# Interface edits in an antibody Fv designed against a DUF2922 protein

The target was a DUF2922 domain-containing protein from Jeotgalicoccus, or possibly one domain of it. The site consisted mainly of strands and adjoining loops.

Target sequence: MEEKLVMVFITNQEKRYTLTINNPKEGLTAAEVEAEAARLIAENVLRPSQGIPVSLYSAKIVNTSTEVLK

Starting Fv: VH: EVQLVESGGGVVQPGRSLRLSCAASGFTFSDHFMHWVRQAPGKGPEWVAVIYTDPTTTHSADSVKGRFTISRDNSFNTLYLQMNSLGPEDTAVYYCARFQIFERGDDSVATFEFWGQGTLVTVSS VL: QSVLTQPPSVSGAPGQRVTISCTGSSSNIGAGSDVHWYQQLPGRAPKLLIFDNNERLSGVPDRFSGSKSGTSASLAITGLQTEDEAYYYCQSYDKSLNTFVFGGGTKVTVL

Backbone model:
């Protein structure tokens, strides 16, 4: 199965910015995701067109499976 | 339903301090950045400060930096502005404000949709 | 003094069209920052009218429209009505100052 970590940040312009990480660490906890988000914010290297990410708004794991029927 | 009610304005002498409050209701206060915006008589609005959902993270305009401190109490749904070393240039109506985020497919737009009624601060000798 | 420049006043008779300019710079509107418009009645807080350059907030009449080009933006009011008499402000984000910036306001007078 394919897993993605989808993190939505709020920027300094108060816009939403989505960062997707493919195949995240197995067994990832909310605390670990929050720590990773805090690290990304502190490194201050992300420059999306929406502005500088400054807060984690939400995070989720999205699982995708494909069943071949023919 | 979103309601923002400012209080604490008044007439003060130059060099004095004043603390403004903003009571918030109709939304989950702790989930939102909160702003102060002021408007001097006959002039356009001027952004003053923002506090993030993490209450230790704030930013303020250069014109007030070092003199004004924005803070929040998420337990009482209240936003504050501590104003020190007030001068005549600080005379204005002070608004508590909150953004609305408008979703646009993969993109978003955000701006000041919610404003309180304002509280007047007059710095006068 | 305001980062965004607006004419101090415009006027029109009922039923006419008026336009309000909002002139910015390469660090705000010219950098692609969105423009929003507010209406302010005397003694009241600003009220969001147009967001994202040209999107009307729900309940705003079709006679209000916005546009953006280059470093400037414009608000147009067609079919001017007496209740449109108010102050109008543009607002954007300045990427050099890292701050939200407003125009000085335009008084619309209905003759």
């Amino acid at each position: 199965m394919e897993e993605k970590l989808v993190m939505v940040f709020i920027t300094n312009q108060e816009k939403r910015y989505t960062l997707t990480i493919n195949n995240p660490k197995e067994g990832l906890t909310a605390a670990e995701v929050e720590a990773e988000a805090a690290r990304l914010i502190a490194e201050n290297v992300l420059r999306p067109s929406q502005g500088i990410p400054v807060s984690l708004y939400s995070a989720k794991i999205v699982n995708t499976s494909t069943e071949v029927l023919k | 339903e979103v309601q923002l009610v400012e209080s604490g304005g008044g007439v003060v002498q130059p060099g004095r301090s004043l603390r403004l409050s903003c009571a918030a209701s109709g939304f989950t206060f702790s989930d939102h950045f909160m702003h102060w915006v002021r408007q001097a008589p006959g002039k356009g609005p001027e952004w003053v400060a923002v506090i993030y959902t993490d209450p230790t993270t704030t930013h303020s305009a250069d014109s007030v930096k070092g003199r004004f401190t924005i803070s929040r109490d998420n337990s009482f749904n209240t936003l504050y502005l501590q104003m020190n070393s007030l001068g005549p240039e600080d005379t204005a109506v002070y608004y508590c404000a909150r953004f609305q985020i408008f979703e646009r497919g993969d993109d978003s737009v955000a701006t000041f949709e919610f404003w309180g009624q304002g509280t007047l601060v007059t710095v006068s000798s | 003094q305001s980062v965004l420049t607006q004419p101090p006043s415009v006027s029109g008779a009922p039923g006419q069209r008026v336009t309000i300019s909002c002139t910015g710079s390469s660090s705000n509107i010219g950098a692609g920052s969105d423009v929003h418009w507010y209406q302010q009645l005397p003694g009241r807080a600003p009220k969001l009218l147009i967001f994202d350059n040209n999107e009307r907030l729900s309940g705003v009449p079709d006679r209000f429209s916005g546009s953006k080009s280059g470093t400037s933006a414009s608000l147009a009011i067609t079919g001017l009505q007496t209740e449109d008499e108010a102050y109008y402000y543009c607002q954007s984000y300045d990427k050099s100052l890292n701050t939200f910036v407003f125009g000085g306001g335009t008084k619309v007078t209905v003759l």

All structures and binding changes were computational predictions, not measurements. Numbering ran sequentially along each chain.

Initially, heavy-chain CDR-H1 and CDR-H2 together covered target Ile10, Glu14, Val54 and Ser55, while CDR-H3 lay along target Glu14 and Arg16. The light chain met target Asn12, Gln13 and Lys15. Each step modified the best design so far, termed the template.

## Heavy-chain Tyr52Phe and Ala110Gly

When Tyr52Phe and Ala110Gly were modeled, the complex was greatly destabilized. Tyr52 had rested against target Val54, and Ala110 against target Glu14. The edits removed a hydroxyl and a methyl group, but no reliable pose showed which mattered.

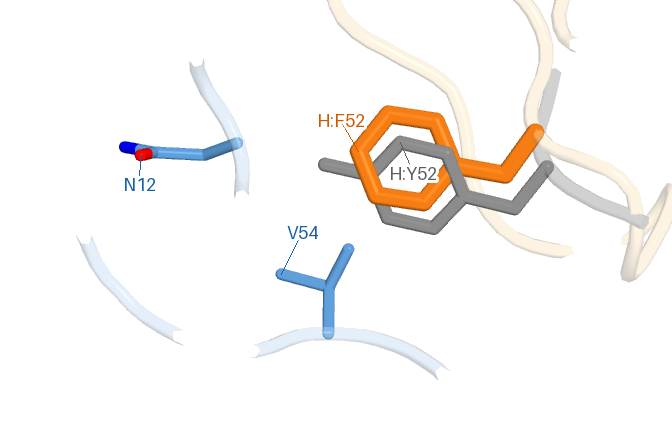
Heavy-chain Tyr52Phe, with the old side chain gray, the new one orange, and target Asn12 and Val54 blue. These views use one predicted model apiece and draw its polar contacts as dashes; the description keeps to bonds found in a majority of the models.

## Heavy-chain Phe99Val and Ser108Thr

The predicted outcome of Phe99Val with Ser108Thr was no real change in binding. Position 99 still touched target Glu14, and position 108 kept its hydrogen bond to the target Arg16 backbone while adding packing there. Heavy-chain Ile101 and Glu103 lost their packing against that arginine, perhaps offsetting the addition. The template was retained.

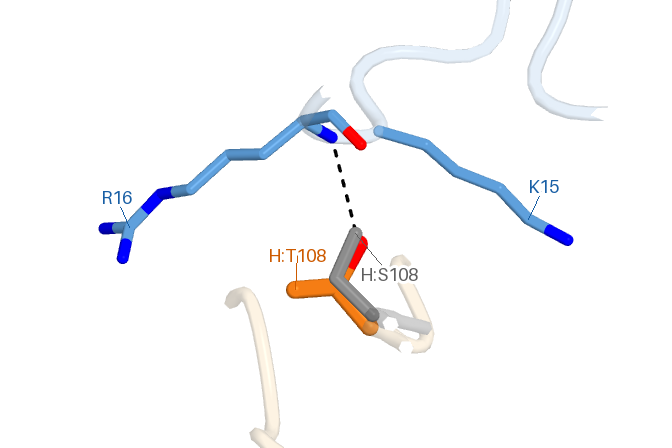
Heavy-chain Ser108Thr beside target Lys15 and Arg16.

## Heavy-chain Tyr52Trp and light-chain Tyr93Leu

This variant was expected to bind far more weakly than the template. Tyr52 had contacted target Val54, while Tyr93 had hydrogen-bonded to target Asn12 and lain against Gln13. The replacements could not be placed reliably.

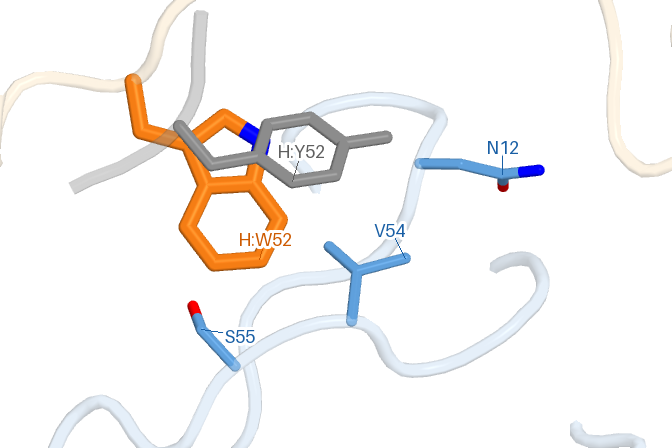
Heavy-chain Tyr52Trp with target Asn12, Val54 and Ser55.

## Heavy-chain Thr53Val and Phe99Asn

With Thr53Val and Phe99Asn, the Fv was computed to bind more weakly. Valine lacked the hydroxyl with which Thr53 could bond to target Ser55, and asparagine replaced the ring against target Glu14. The new contacts were uncertain.

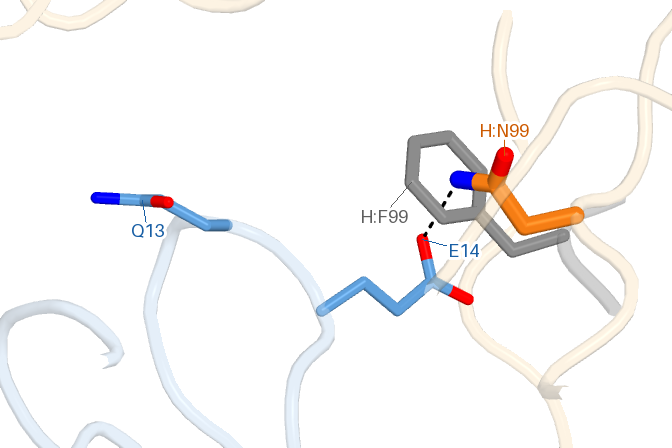
Heavy-chain Phe99Asn with target Gln13 and Glu14.

## Heavy-chain Tyr52Ala and light-chain Phe100Trp

When these edits were modeled, the complex was severely destabilized, with no dependable pose. Removing the ring beside target Val54 or enlarging the one beside target Gln13 could have been responsible.

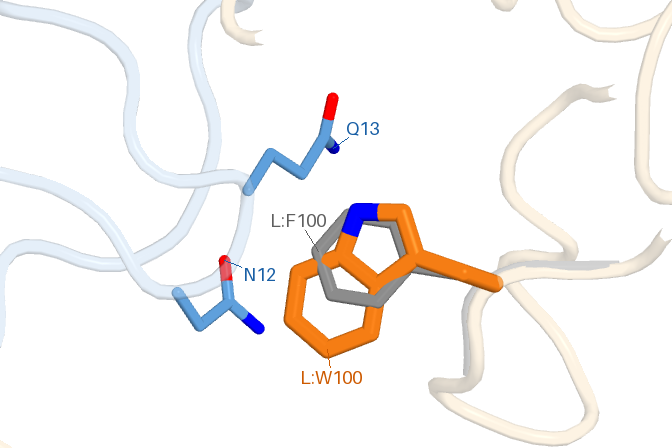
Light-chain Phe100Trp, overlaid on the template pose, with target Asn12 and Gln13.

## Light-chain Asp34Ile and Tyr93Val

The computed outcome of Asp34Ile with Tyr93Val was a large loss of binding. The pose was unresolved, but isoleucine could not reproduce the aspartate's salt bridge to target Lys15, and valine lacked the tyrosine's reach toward target Asn12 and Gln13.

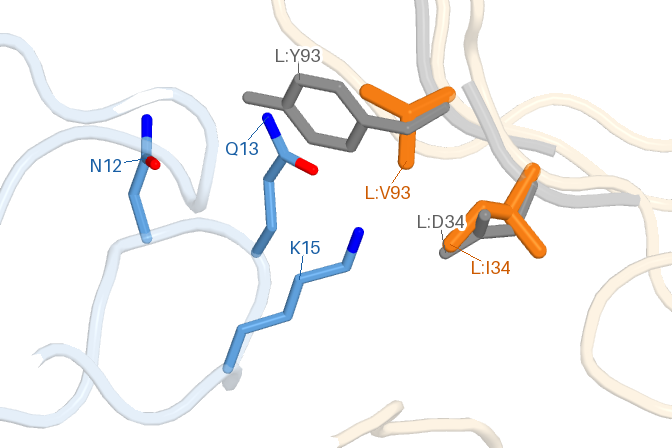
Light-chain Tyr93Val and Asp34Ile, overlaid on the template pose, with target Asn12, Gln13 and Lys15.

## Heavy-chain Ser108Gln and Ala110Leu

Weaker binding was expected for this variant. Ser108 had bonded to the target Arg16 backbone, and Ala110 had touched target Glu14. Larger residues may have crowded this strand, although their placement was uncertain.

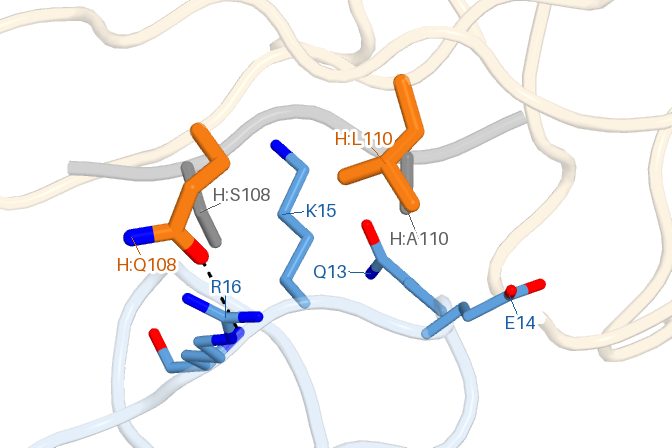
Heavy-chain Ala110Leu and Ser108Gln along target Gln13 to Arg16.

## Heavy-chain Phe33Tyr and light-chain Tyr93Asp

Evaluation of this pair predicted much weaker binding. Phe33, which had packed against target Ile10, Glu14, Val54 and Ser55, gained a hydroxyl, while position 93 lost its ring beside target Gln13. No trustworthy pose separated the effects.

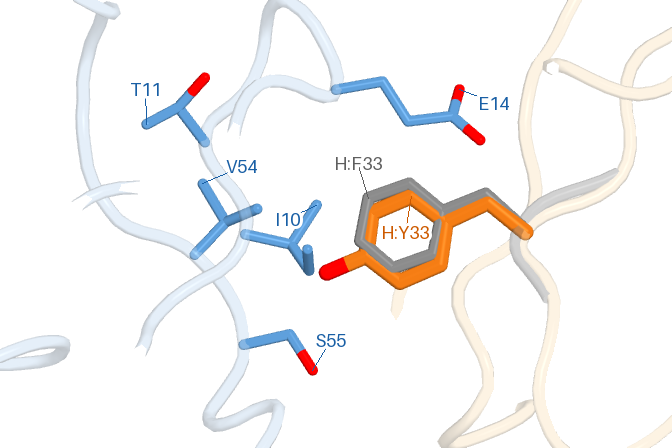
Heavy-chain Phe33Tyr, overlaid on the template pose, with target Ile10, Glu14, Val54 and Ser55.

## Light-chain Tyr93Asp and Phe100His

When Tyr93Asp and Phe100His were modeled, the complex was destabilized. Both original rings had lain against target Gln13. More polar replacements may have covered it poorly, though their contacts remained undetermined.

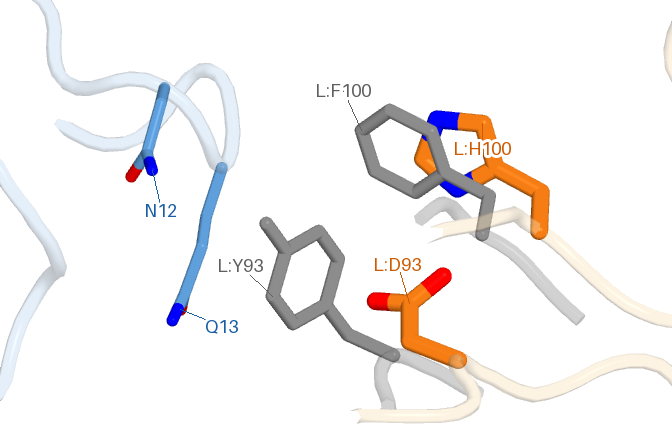
Light-chain Tyr93Asp and Phe100His with target Asn12 and Gln13.

## Heavy-chain Phe99Asp and light-chain Asp34Glu

The predicted outcome of these edits was a large loss of binding, without a credible pose. Glu34 preserved the charge that had paired with target Lys15, whereas Asp99 put an acid where phenylalanine had touched target Glu14, plausibly causing repulsion.

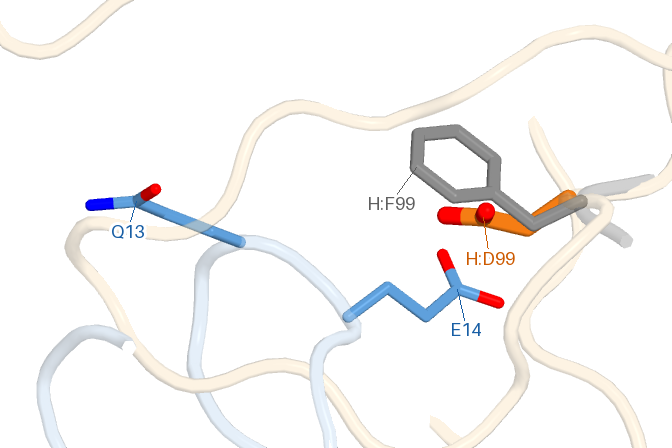
Heavy-chain Phe99Asp, overlaid on the template pose, with target Gln13 and Glu14.

## Heavy-chain Phe99Asn and light-chain Asp34Ser

This variant was expected to show weaker binding than the template. Its arrangement was uncertain, but it lacked both the ring against target Glu14 and the charge facing target Lys15.

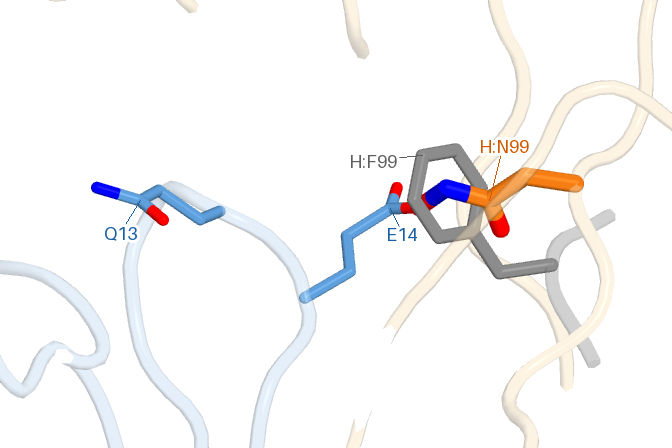
Heavy-chain Phe99Asn beside target Gln13 and Glu14.

## Heavy-chain Phe99Tyr and Ser108Gly

With Phe99Tyr and Ser108Gly, computed binding was far weaker. The added hydroxyl may have fitted poorly near target Glu14, or glycine may have loosened the loop where serine had bonded to target Arg16. No reliable structure settled this.

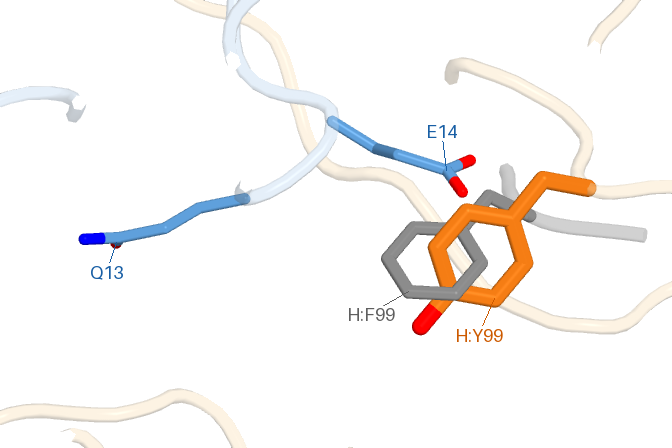
Heavy-chain Phe99Tyr with target Gln13 and Glu14.

## Heavy-chain Ala110Ser and light-chain Tyr93Phe

When Ala110Ser and Tyr93Phe were modeled, the complex was stabilized. Where alanine had only touched target Glu14, serine hydrogen-bonded to the backbone of target Gln13 and Glu14. Phe93 stayed against target Gln13 but gave up the bond to target Asn12, which light-chain Asn98 now engaged. A small hydroxyl group satisfying the target backbone plausibly helped, although neither edit was isolated. Both entered the template.

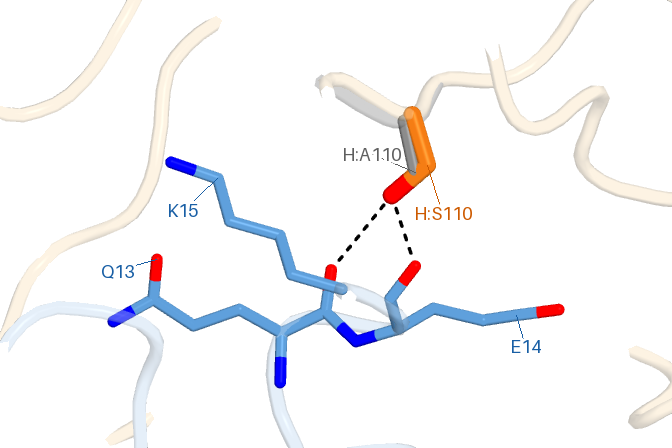
Heavy-chain Ala110Ser with target Gln13, Glu14 and Lys15.

## Heavy-chain Thr57Arg and Ser108Thr

The predicted outcome of Thr57Arg with Ser108Thr was a gain in binding. Thr57 had made no consistent contact, whereas the longer arginine hydrogen-bonded to the target Val54 backbone. Thr108 retained serine's bond to the target Arg16 backbone and added packing, probably through its methyl group. Either could have contributed, and both were carried forward.

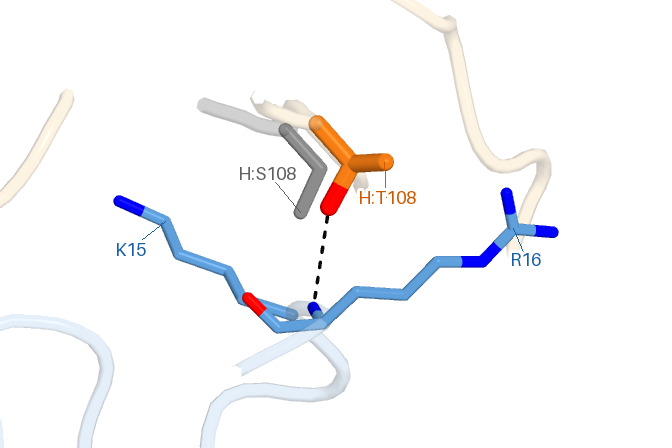
Heavy-chain Ser108Thr with target Lys15 and Arg16.

## Heavy-chain Phe99Val and light-chain Asp34Glu

This variant was expected to bind more strongly than the template. Val99 maintained packing against target Glu14, and Glu34 the salt bridge to target Lys15. Heavy-chain Arg104 also approached that lysine, normally an unfavorable pairing, so the contacts did not readily explain the gain. Both edits were adopted, and the result suggested that Asp99 had driven the earlier loss seen with Glu34.

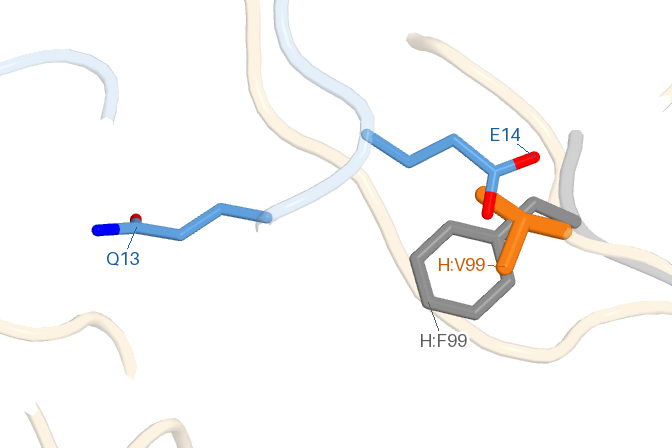
Heavy-chain Phe99Val with target Gln13 and Glu14.

## Heavy-chain Phe33Pro and Thr53Pro

Evaluation of the two prolines predicted far weaker binding. Position 33 kept target Ile10 and Glu14 but lost Val54 and Ser55, and position 53 traded its bond to target Ser55 for contact with Ile10. Heavy-chain Tyr52 gained packing against target Ile10 and Ser55. However, heavy-chain Arg57 and Thr108 lost their bonds to the target backbone, and heavy-chain Glu103 its salt bridge to target Arg16, suggesting a wider shift. The template was retained.

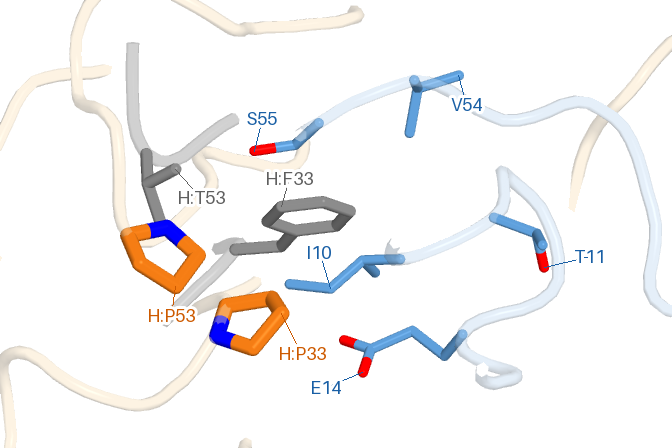
Heavy-chain Phe33Pro and Thr53Pro with target Ile10, Glu14, Val54 and Ser55.

## Heavy-chain Phe33Arg and Ser110Lys

When Phe33Arg and Ser110Lys were modeled, the complex was greatly destabilized. Both original residues had contacted target Glu14. Despite their complementary charge, the long replacements may not have fitted, and no dependable pose emerged.

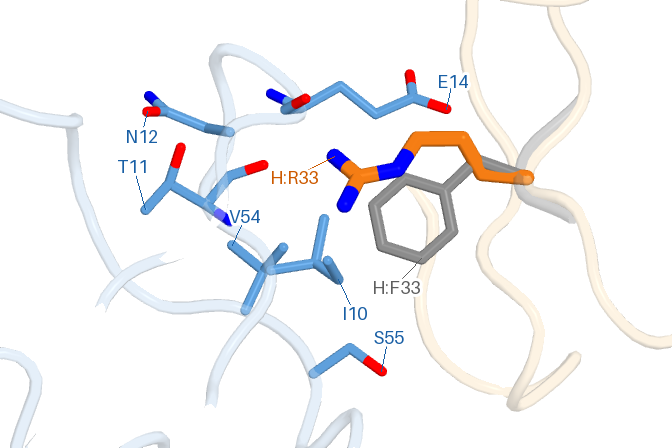
Heavy-chain Phe33Arg, overlaid on the template pose, with target Ile10, Glu14, Val54 and Ser55.

## Final design and target preferences

The best design combined heavy-chain Thr57Arg, Phe99Val, Ser108Thr and Ala110Ser with light-chain Asp34Glu and Tyr93Phe. Its predicted binding was far better than at the start, with moderate confidence in the interface.

Final Fv: VH: EVQLVESGGGVVQPGRSLRLSCAASGFTFSDHFMHWVRQAPGKGPEWVAVIYTDPTRTHSADSVKGRFTISRDNSFNTLYLQMNSLGPEDTAVYYCARVQIFERGDDTVSTFEFWGQGTLVTVSS VL: QSVLTQPPSVSGAPGQRVTISCTGSSSNIGAGSEVHWYQQLPGRAPKLLIFDNNERLSGVPDRFSGSKSGTSASLAITGLQTEDEAYYYCQSFDKSLNTFVFGGGTKVTVL

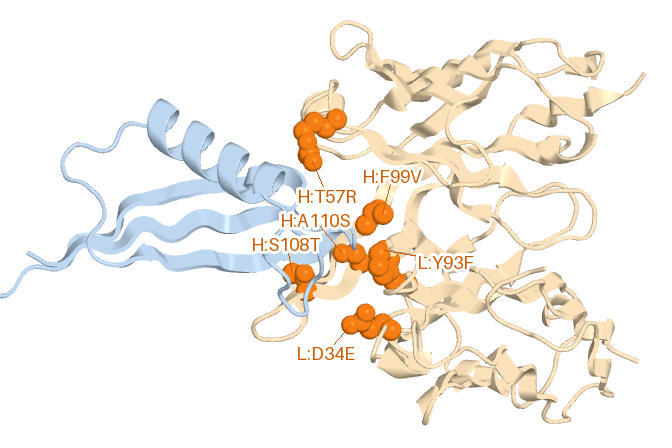
The final complex, with the target pale blue, the Fv pale orange and the altered side chains as orange spheres.

On the heavy chain, the predictions favored small hydroxyl-bearing residues, Thr108 and Ser110, along the backbone of target Glu14 to Arg16. Target Glu14 was best served by nonpolar packing from position 99 and a hydrogen bond from His35, and target Arg16 by acidic Glu103. Aromatic Phe33 and Tyr52 covered target Val54, with Arg57 reaching its backbone and Thr53 bonding to target Ser55.

On the light chain, they favored an acid at position 34 opposite target Lys15, phenyl rings at 93 and 100 against target Gln13, and Asn98 as a partner for target Asn12.

They disfavored replacing heavy-chain Phe33, Tyr52 or Thr53, polar groups at heavy-chain 99, and glycine or long side chains at heavy-chain 108 and 110. Losing the light-chain acid or either phenyl ring also fared poorly. Because edits were always paired, these preferences for individual positions remained inferences.